# Side-chain requirements of a minibinder against a Bacteroidales redoxin domain protein

A loop tryptophan, lying just ahead of two closely spaced cysteines, marked the site examined on the redoxin domain protein from Bacteroidales. A 68-residue minibinder was edited against this site, and each design was compared with the running best. All structures and effects reported here were predicted computationally and, though plausible, were not verified by experiment.

Target sequence: MKEETDNRDTGFIVAVGDPAPDFQIHYQDGNTQSLKSLRGKVVLIQFAASWCKVCQDIMPLMEREFNLRYKSHPDFTLFAVCRGQTPEEVQQFAEKVKVTYPLTLDEDESIFRLYALAKAGVTRNVLIDKDGKIVYLTRLYNEQEFAQLNKTIDSLLQP

Starting binder: QRRRELENRVYLEMEILGDPMDAREQKRKQEYIDELIKQGNPEFYRRIEENEDDIREALKEIFRELDQ

Backbone model:
Amino acid sequence: MKEETDNRDTGFIVAVGDPAPDFQIHYQDGNTQSLKSLRGKVVLIQFAASWCKVCQDIMPLMEREFNLRYKSHPDFTLFAVCRGQTPEEVQQFAEKVKVTYPLTLDEDESIFRLYALAKAGVTRNVLIDKDGKIVYLTRLYNEQEFAQLNKTIDSLLQP
Amino acid sequence: QRRRELENRVYLEMEILGDPMDAREQKRKQEYIDELIKQGNPEFYRRIEENEDDIREALKEIFRELDQ
Repeated sequence: MKEETDNRDTGFIVAVGDPAPDFQIHYQDGNTQSLKSLRGKVVLIQFAASWCKVCQDIMPLMEREFNLRYKSHPDFTLFAVCRGQTPEEVQQFAEKVKVTYPLTLDEDESIFRLYALAKAGVTRNVLIDKDGKIVYLTRLYNEQEFAQLNKTIDSLLQP
Repeated sequence: QRRRELENRVYLEMEILGDPMDAREQKRKQEYIDELIKQGNPEFYRRIEENEDDIREALKEIFRELDQ
């Protein structure tokens, strides 16, 4: 059934309730780990790119309302996946935006394409629970949705 | 300033337009708009200001011209 209203948001090829597609997270220092290795943690993924002005405008909010807010919680992690960019472009991007959560590599867009169509806009967040299930999706910025994102993370982090 | 607010709306509409574009095309068009804004290009601002009701269509026209 493809006529649901959440298709209009969209370009996502995943839905709330789906297991999050696994991938190797590529950190700028060369280290990698699988998304699956983060089971037990609530994971927030931001899809971004240095050329995406809307992404950049959201990043201070991501730093304040998610990264710093949950910094002390051992079961929360946030990272950005930088779609279609070289390591050098991502390094320059990190210097520009000055957030303290990792900006990770997706040079060939293979990670982005697990979550969204190749011809989809980049500004997206995916919230994944401790069991690896997608529990919330955002496209662009919407204040009510980001407030719901906080409430959902709060709920998921309770014992 | 009013012009800064209009620029933010342009960037939002570009992100919406990105849904029918691959990443290379999105990057190229973003960079073109960034350059017009950096220049203070008077024709760009005239087009956007005159079309505040439908910035998305104004952008489509600008991109059609760029792609020629």

## Helix 1 of the binder

Introduced into the starting design, Y11W produced a loss in predicted binding. The tyrosine, in helix 1, had rested against target K53, whereas the tryptophan design could not be placed reliably on the target. That single contact did not explain the loss.

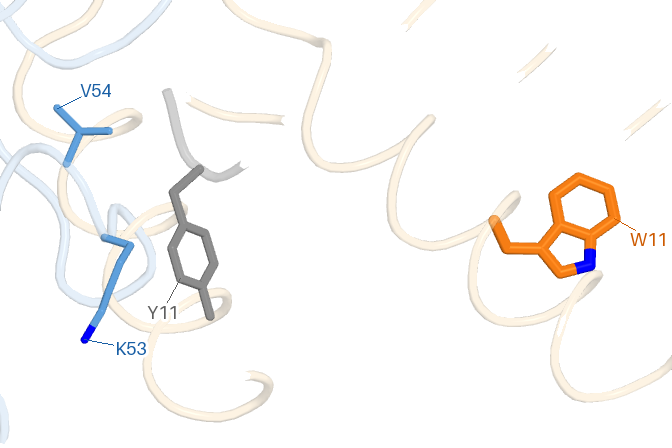
Y11W overlaid on the earlier pose, with the old side chain in gray, the new in orange, and target K53 and V54 in blue. The close-ups each come from a single predicted structure, whose polar contacts are dashed; the text counts only contacts that most of the models share.

Carrying E15Y, the binder was predicted to bind less readily. The helix 1 glutamate had lain against target V54, T123, R139 and L140, with hydrogen bonds to V122, T123 and R139 and a salt bridge to R139. Tyrosine gave no dependable pose, perhaps because a neutral ring could not replace the carboxylate.

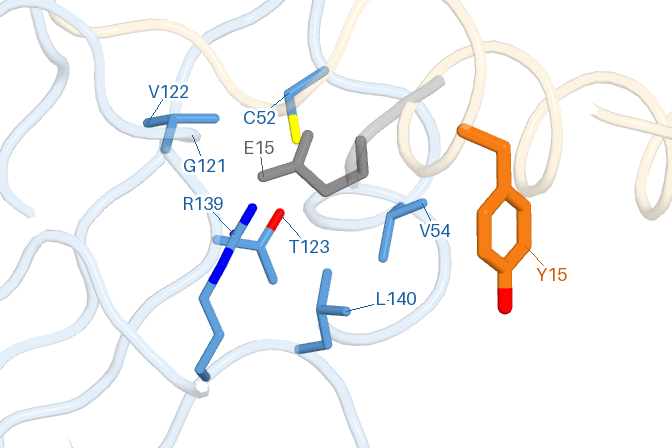
E15Y overlaid on the earlier pose, with target V122, T123 and R139.

With E15I, the modelled binder held the target less firmly. Isoleucine offered a hydrophobic surface to target V54 and L140, yet no credible complex emerged, suggesting that packing alone was insufficient here.

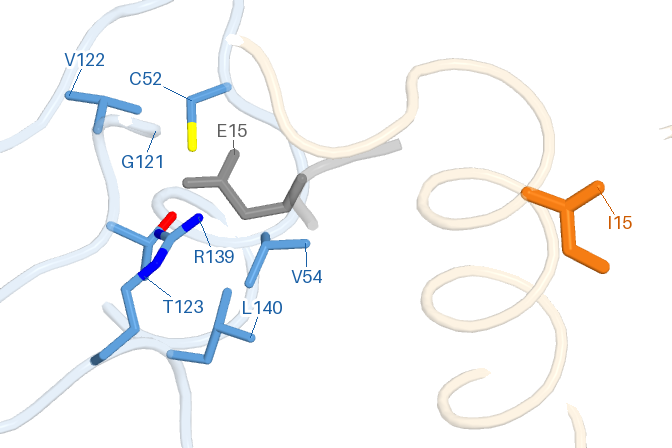
E15I overlaid on the earlier pose, with target V54, T123 and L140.

## The surfaces around target W51 and L140

K27I left the predicted hold looser than that of the running best. The lysine, in helix 2, had leaned on target W51 and paired with E89; with isoleucine, the binder's placement became uncertain. Either the reach or the charge of lysine may have mattered, since both were removed.

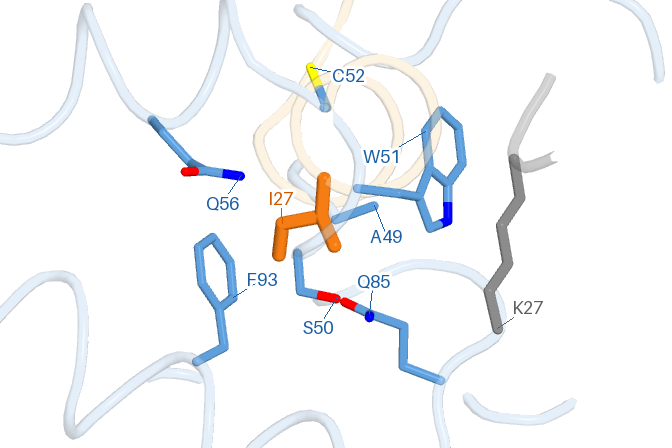
K27I overlaid on the earlier pose, with target W51 and Q85.

Introduced into the running best, I16M produced no net change in computed binding. Both side chains met target L140 from helix 1, so the contact appeared tolerant of either hydrophobic shape. The starting design was retained.

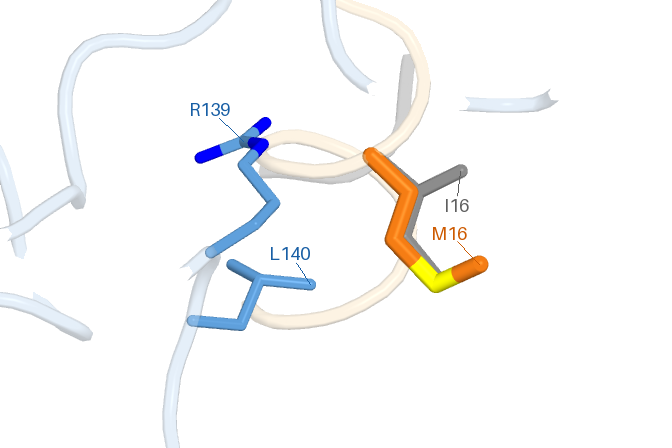
I16M beside target R139 and L140.

Bearing A23Y, the binder was expected to bind more readily, and this design became the running best. The helix 2 alanine had contacted only target R83. Tyrosine spread across W51, R83, G84 and E109, hydrogen bonding to W51 and the backbones of R83 and G84. These additions apparently outweighed the loss of the salt bridge between binder K27 and target E89.

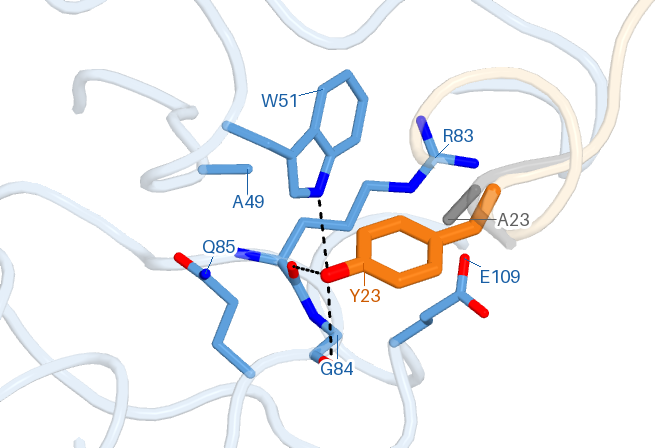
A23Y among target W51, R83, G84 and E109.

## Helix 1 and the binder's connecting loop

With G18Q, the binder held the target about as firmly in the prediction, and the edit was not kept. At the end of helix 1, glycine had grazed target K119, A120 and G121, and glutamine merely brushed W51, K119, G121 and V122. Binder E15 lost its hydrogen bond to the target's T123 backbone without evident net cost.

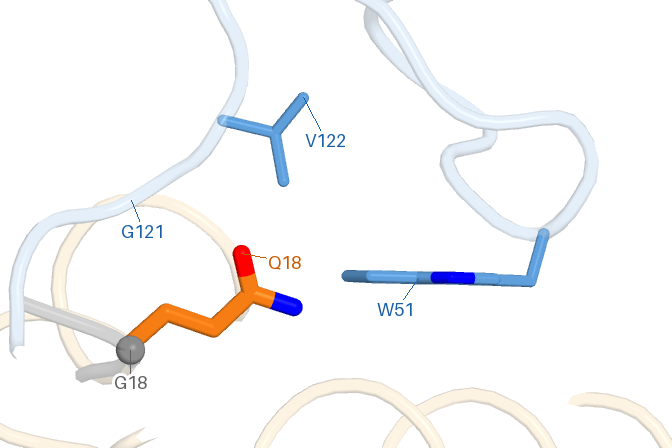
G18Q near target W51, G121 and V122.

Y11W, now made alongside A23Y, left the predicted hold tighter and was carried forward. Tryptophan lay against target K53 as tyrosine had, and binder D34 gained a contact with the same lysine. Since only A23Y distinguished this design from the earlier Y11W design, firmer anchoring of helix 2 may have allowed the larger ring to become useful.

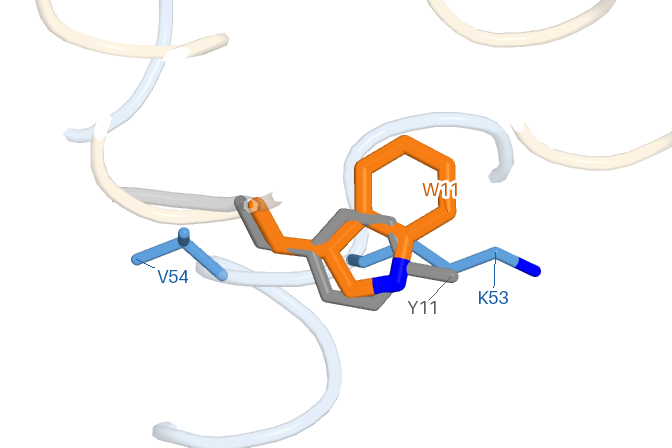
Y11W beside target K53 and V54.

Introduced into the running best, D19S produced no appreciable change in predicted binding. The loop aspartate had formed salt bridges with target R124 and R139 and a hydrogen bond to the G121 backbone; serine only skimmed D9 and K119 through G121. Those bonds may have barely repaid the cost of removing water from the charges. D19 stayed.

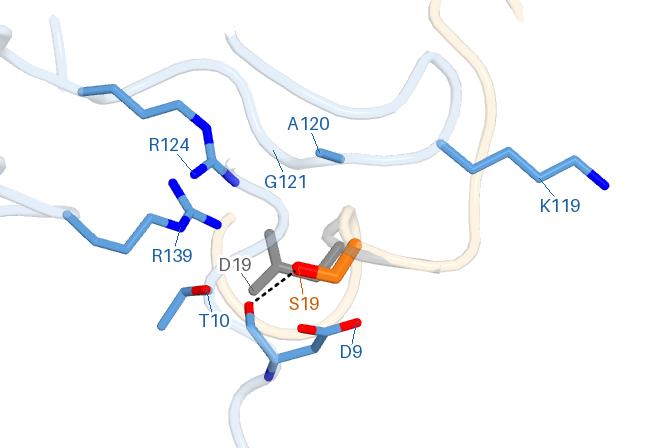
D19S with target D9, G121, R124 and R139.

Carrying E15K, the binder was predicted to bind far less readily. The glutamate's salt bridge to target R139 and hydrogen bonds to T123 gave way to an unresolved pose. A positive charge facing arginine probably compounded the loss of the carboxylate.

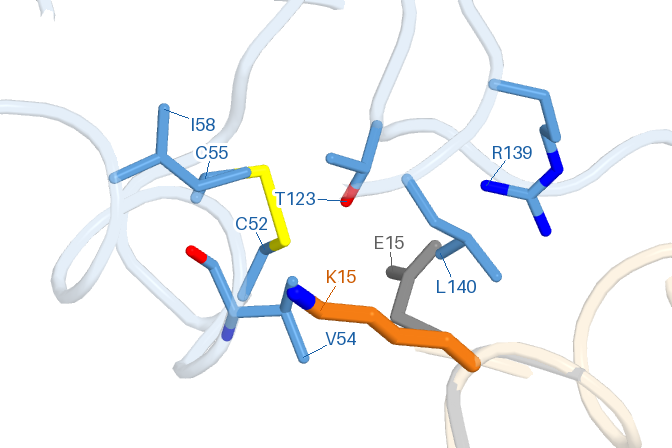
E15K overlaid on the earlier pose, with target T123, R139 and L140.

## Helix 2 along target W51

With Y23F, the modelled binder held the target much less firmly. Phenylalanine preserved the packing against target W51, R83, G84 and E109 and added A49, but the hydrogen bonds to W51, R83 and G84 disappeared. Because the edit removed only a hydroxyl, much of the tyrosine's value seemed to lie in that group.

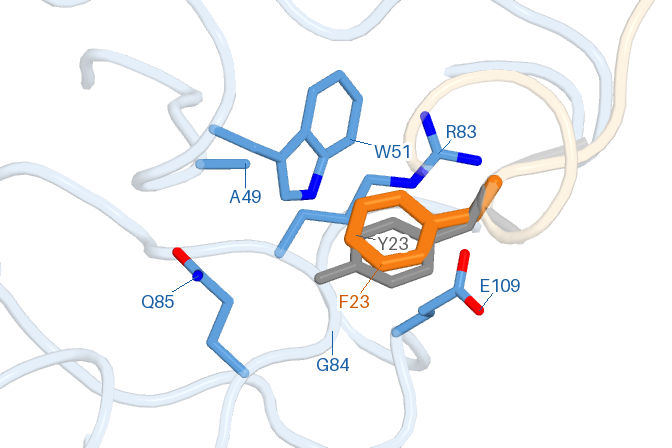
Y23F among target A49, W51, R83, G84 and E109.

E31Q left the computed hold looser than that of the running best. Both glutamate and its neutral amide made only glancing contact with target W51 from helix 2, and binder K27 even recovered its salt bridge to target E89. The contacts did not account for the decline.

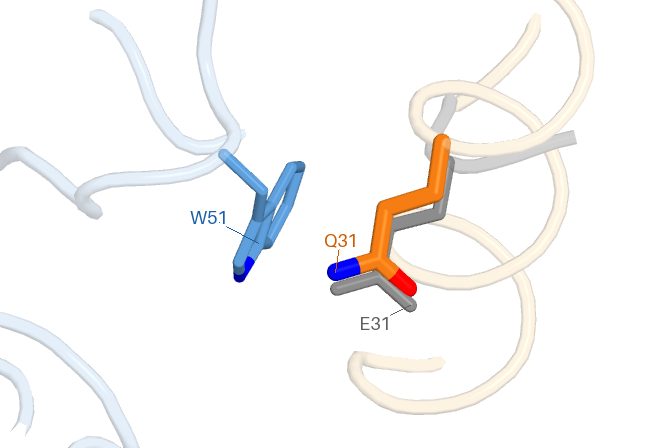
E31Q near target W51.

Introduced into the running best, E31P produced a large loss in predicted binding. Although the glutamate had scarcely reached target W51, the proline design had no trustworthy placement. Proline lacks the backbone NH that a helix uses and may have distorted helix 2, besides removing the charge.

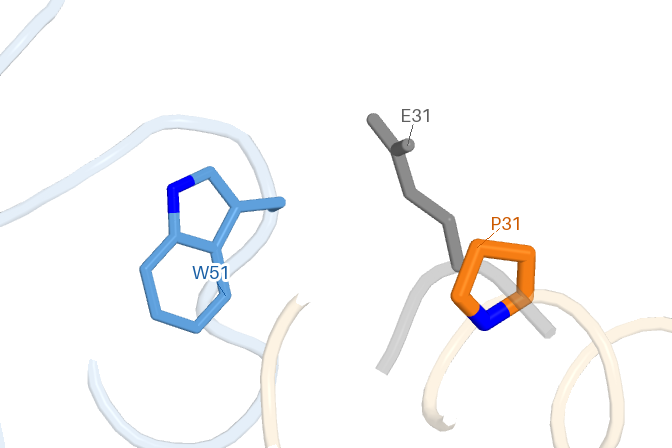
E31P near target W51.

## The target loop from K119 to T123

Bearing E15M, the binder was expected to bind much less readily. Methionine was long and flexible but could not reproduce the glutamate's polar bonds to target T123 and R139, and the complex was poorly defined. Reach alone appeared inadequate.

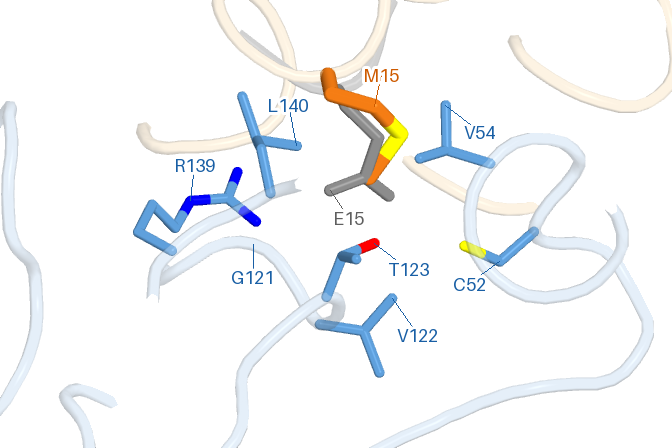
E15M with target V54, T123 and R139.

With Q26L, the binder held the target far less firmly in the prediction. The helix 2 glutamine had lain against target W51 while hydrogen bonding to the A120 backbone. Leucine, similar in size but nonpolar, yielded no reliable pose, suggesting that the amide helped to position the helix.

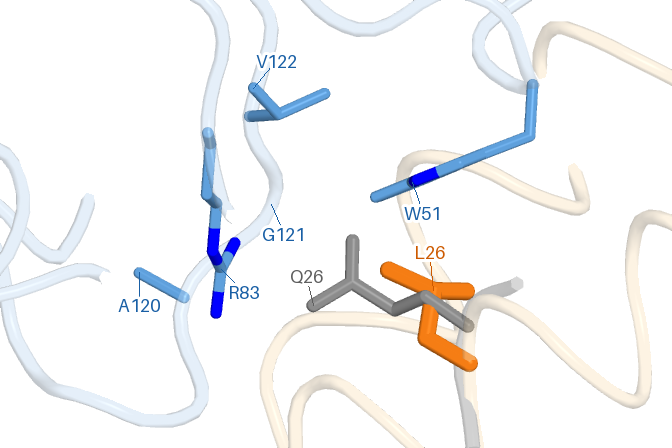
Q26L with target W51, A120 and G121.

E15V left the predicted hold far looser than that of the running best. Short, branched valine had no side-chain group able to bond with target T123 or R139, and the binding mode was again uncertain. Every replacement tried here thus pointed to a need for the carboxylate.

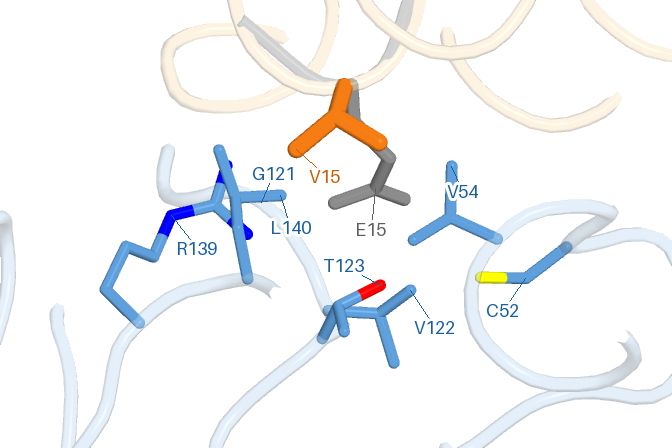
E15V overlaid on the earlier pose, with target V54, T123 and R139.

Introduced into the running best, P20G produced a gain in predicted binding and was kept. The loop proline had only grazed target K119, whereas glycine formed a backbone-to-backbone hydrogen bond with it; binder E15 also gained contact with target C52. Glycine's flexibility and free NH plausibly let the two loops fit together more closely.

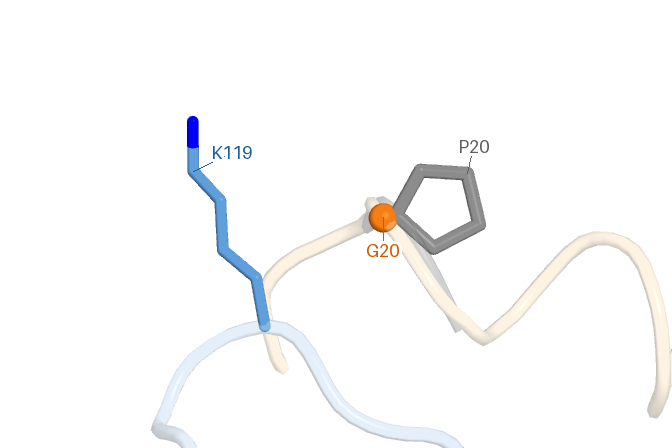
P20G beside target K119.

## The assembled interface

The best design overall was Y11W/P20G/A23Y. It was predicted to bind far better than the starting design, and its interface was modelled with confidence.

Final binder: QRRRELENRVWLEMEILGDGMDYREQKRKQEYIDELIKQGNPEFYRRIEENEDDIREALKEIFRELDQ

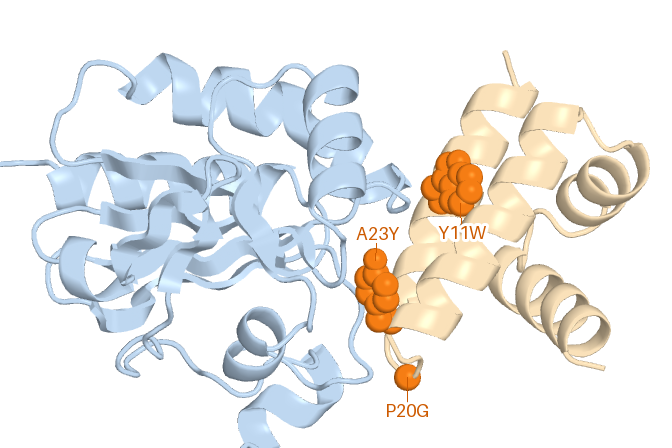
The final complex, with the target in pale blue, the binder in pale orange and the side chains that differ from the start as orange spheres.

The predictions favored a binder anchored by precisely placed polar groups: glutamate at 15 for target T123 and R139, tyrosine at 23 for W51, R83 and G84, and glutamine at 26 for W51 and A120. They also favored glycine at 20 beside target K119, lysine at 27 along W51 and, once binder Y23 was present, tryptophan at 11 against target K53. Hydrophobic side chains at 12 and 16 covered target L140, while binder Q30 and D34 engaged target K53, although positions 12, 30 and 34 were never varied.

The edits tried at binder positions 16, 18 and 19 were tolerated without benefit. The predictions disfavored replacing E15, removing the polar ends of Y23, Q26 or K27, and exchanging E31 for glutamine or, especially, proline.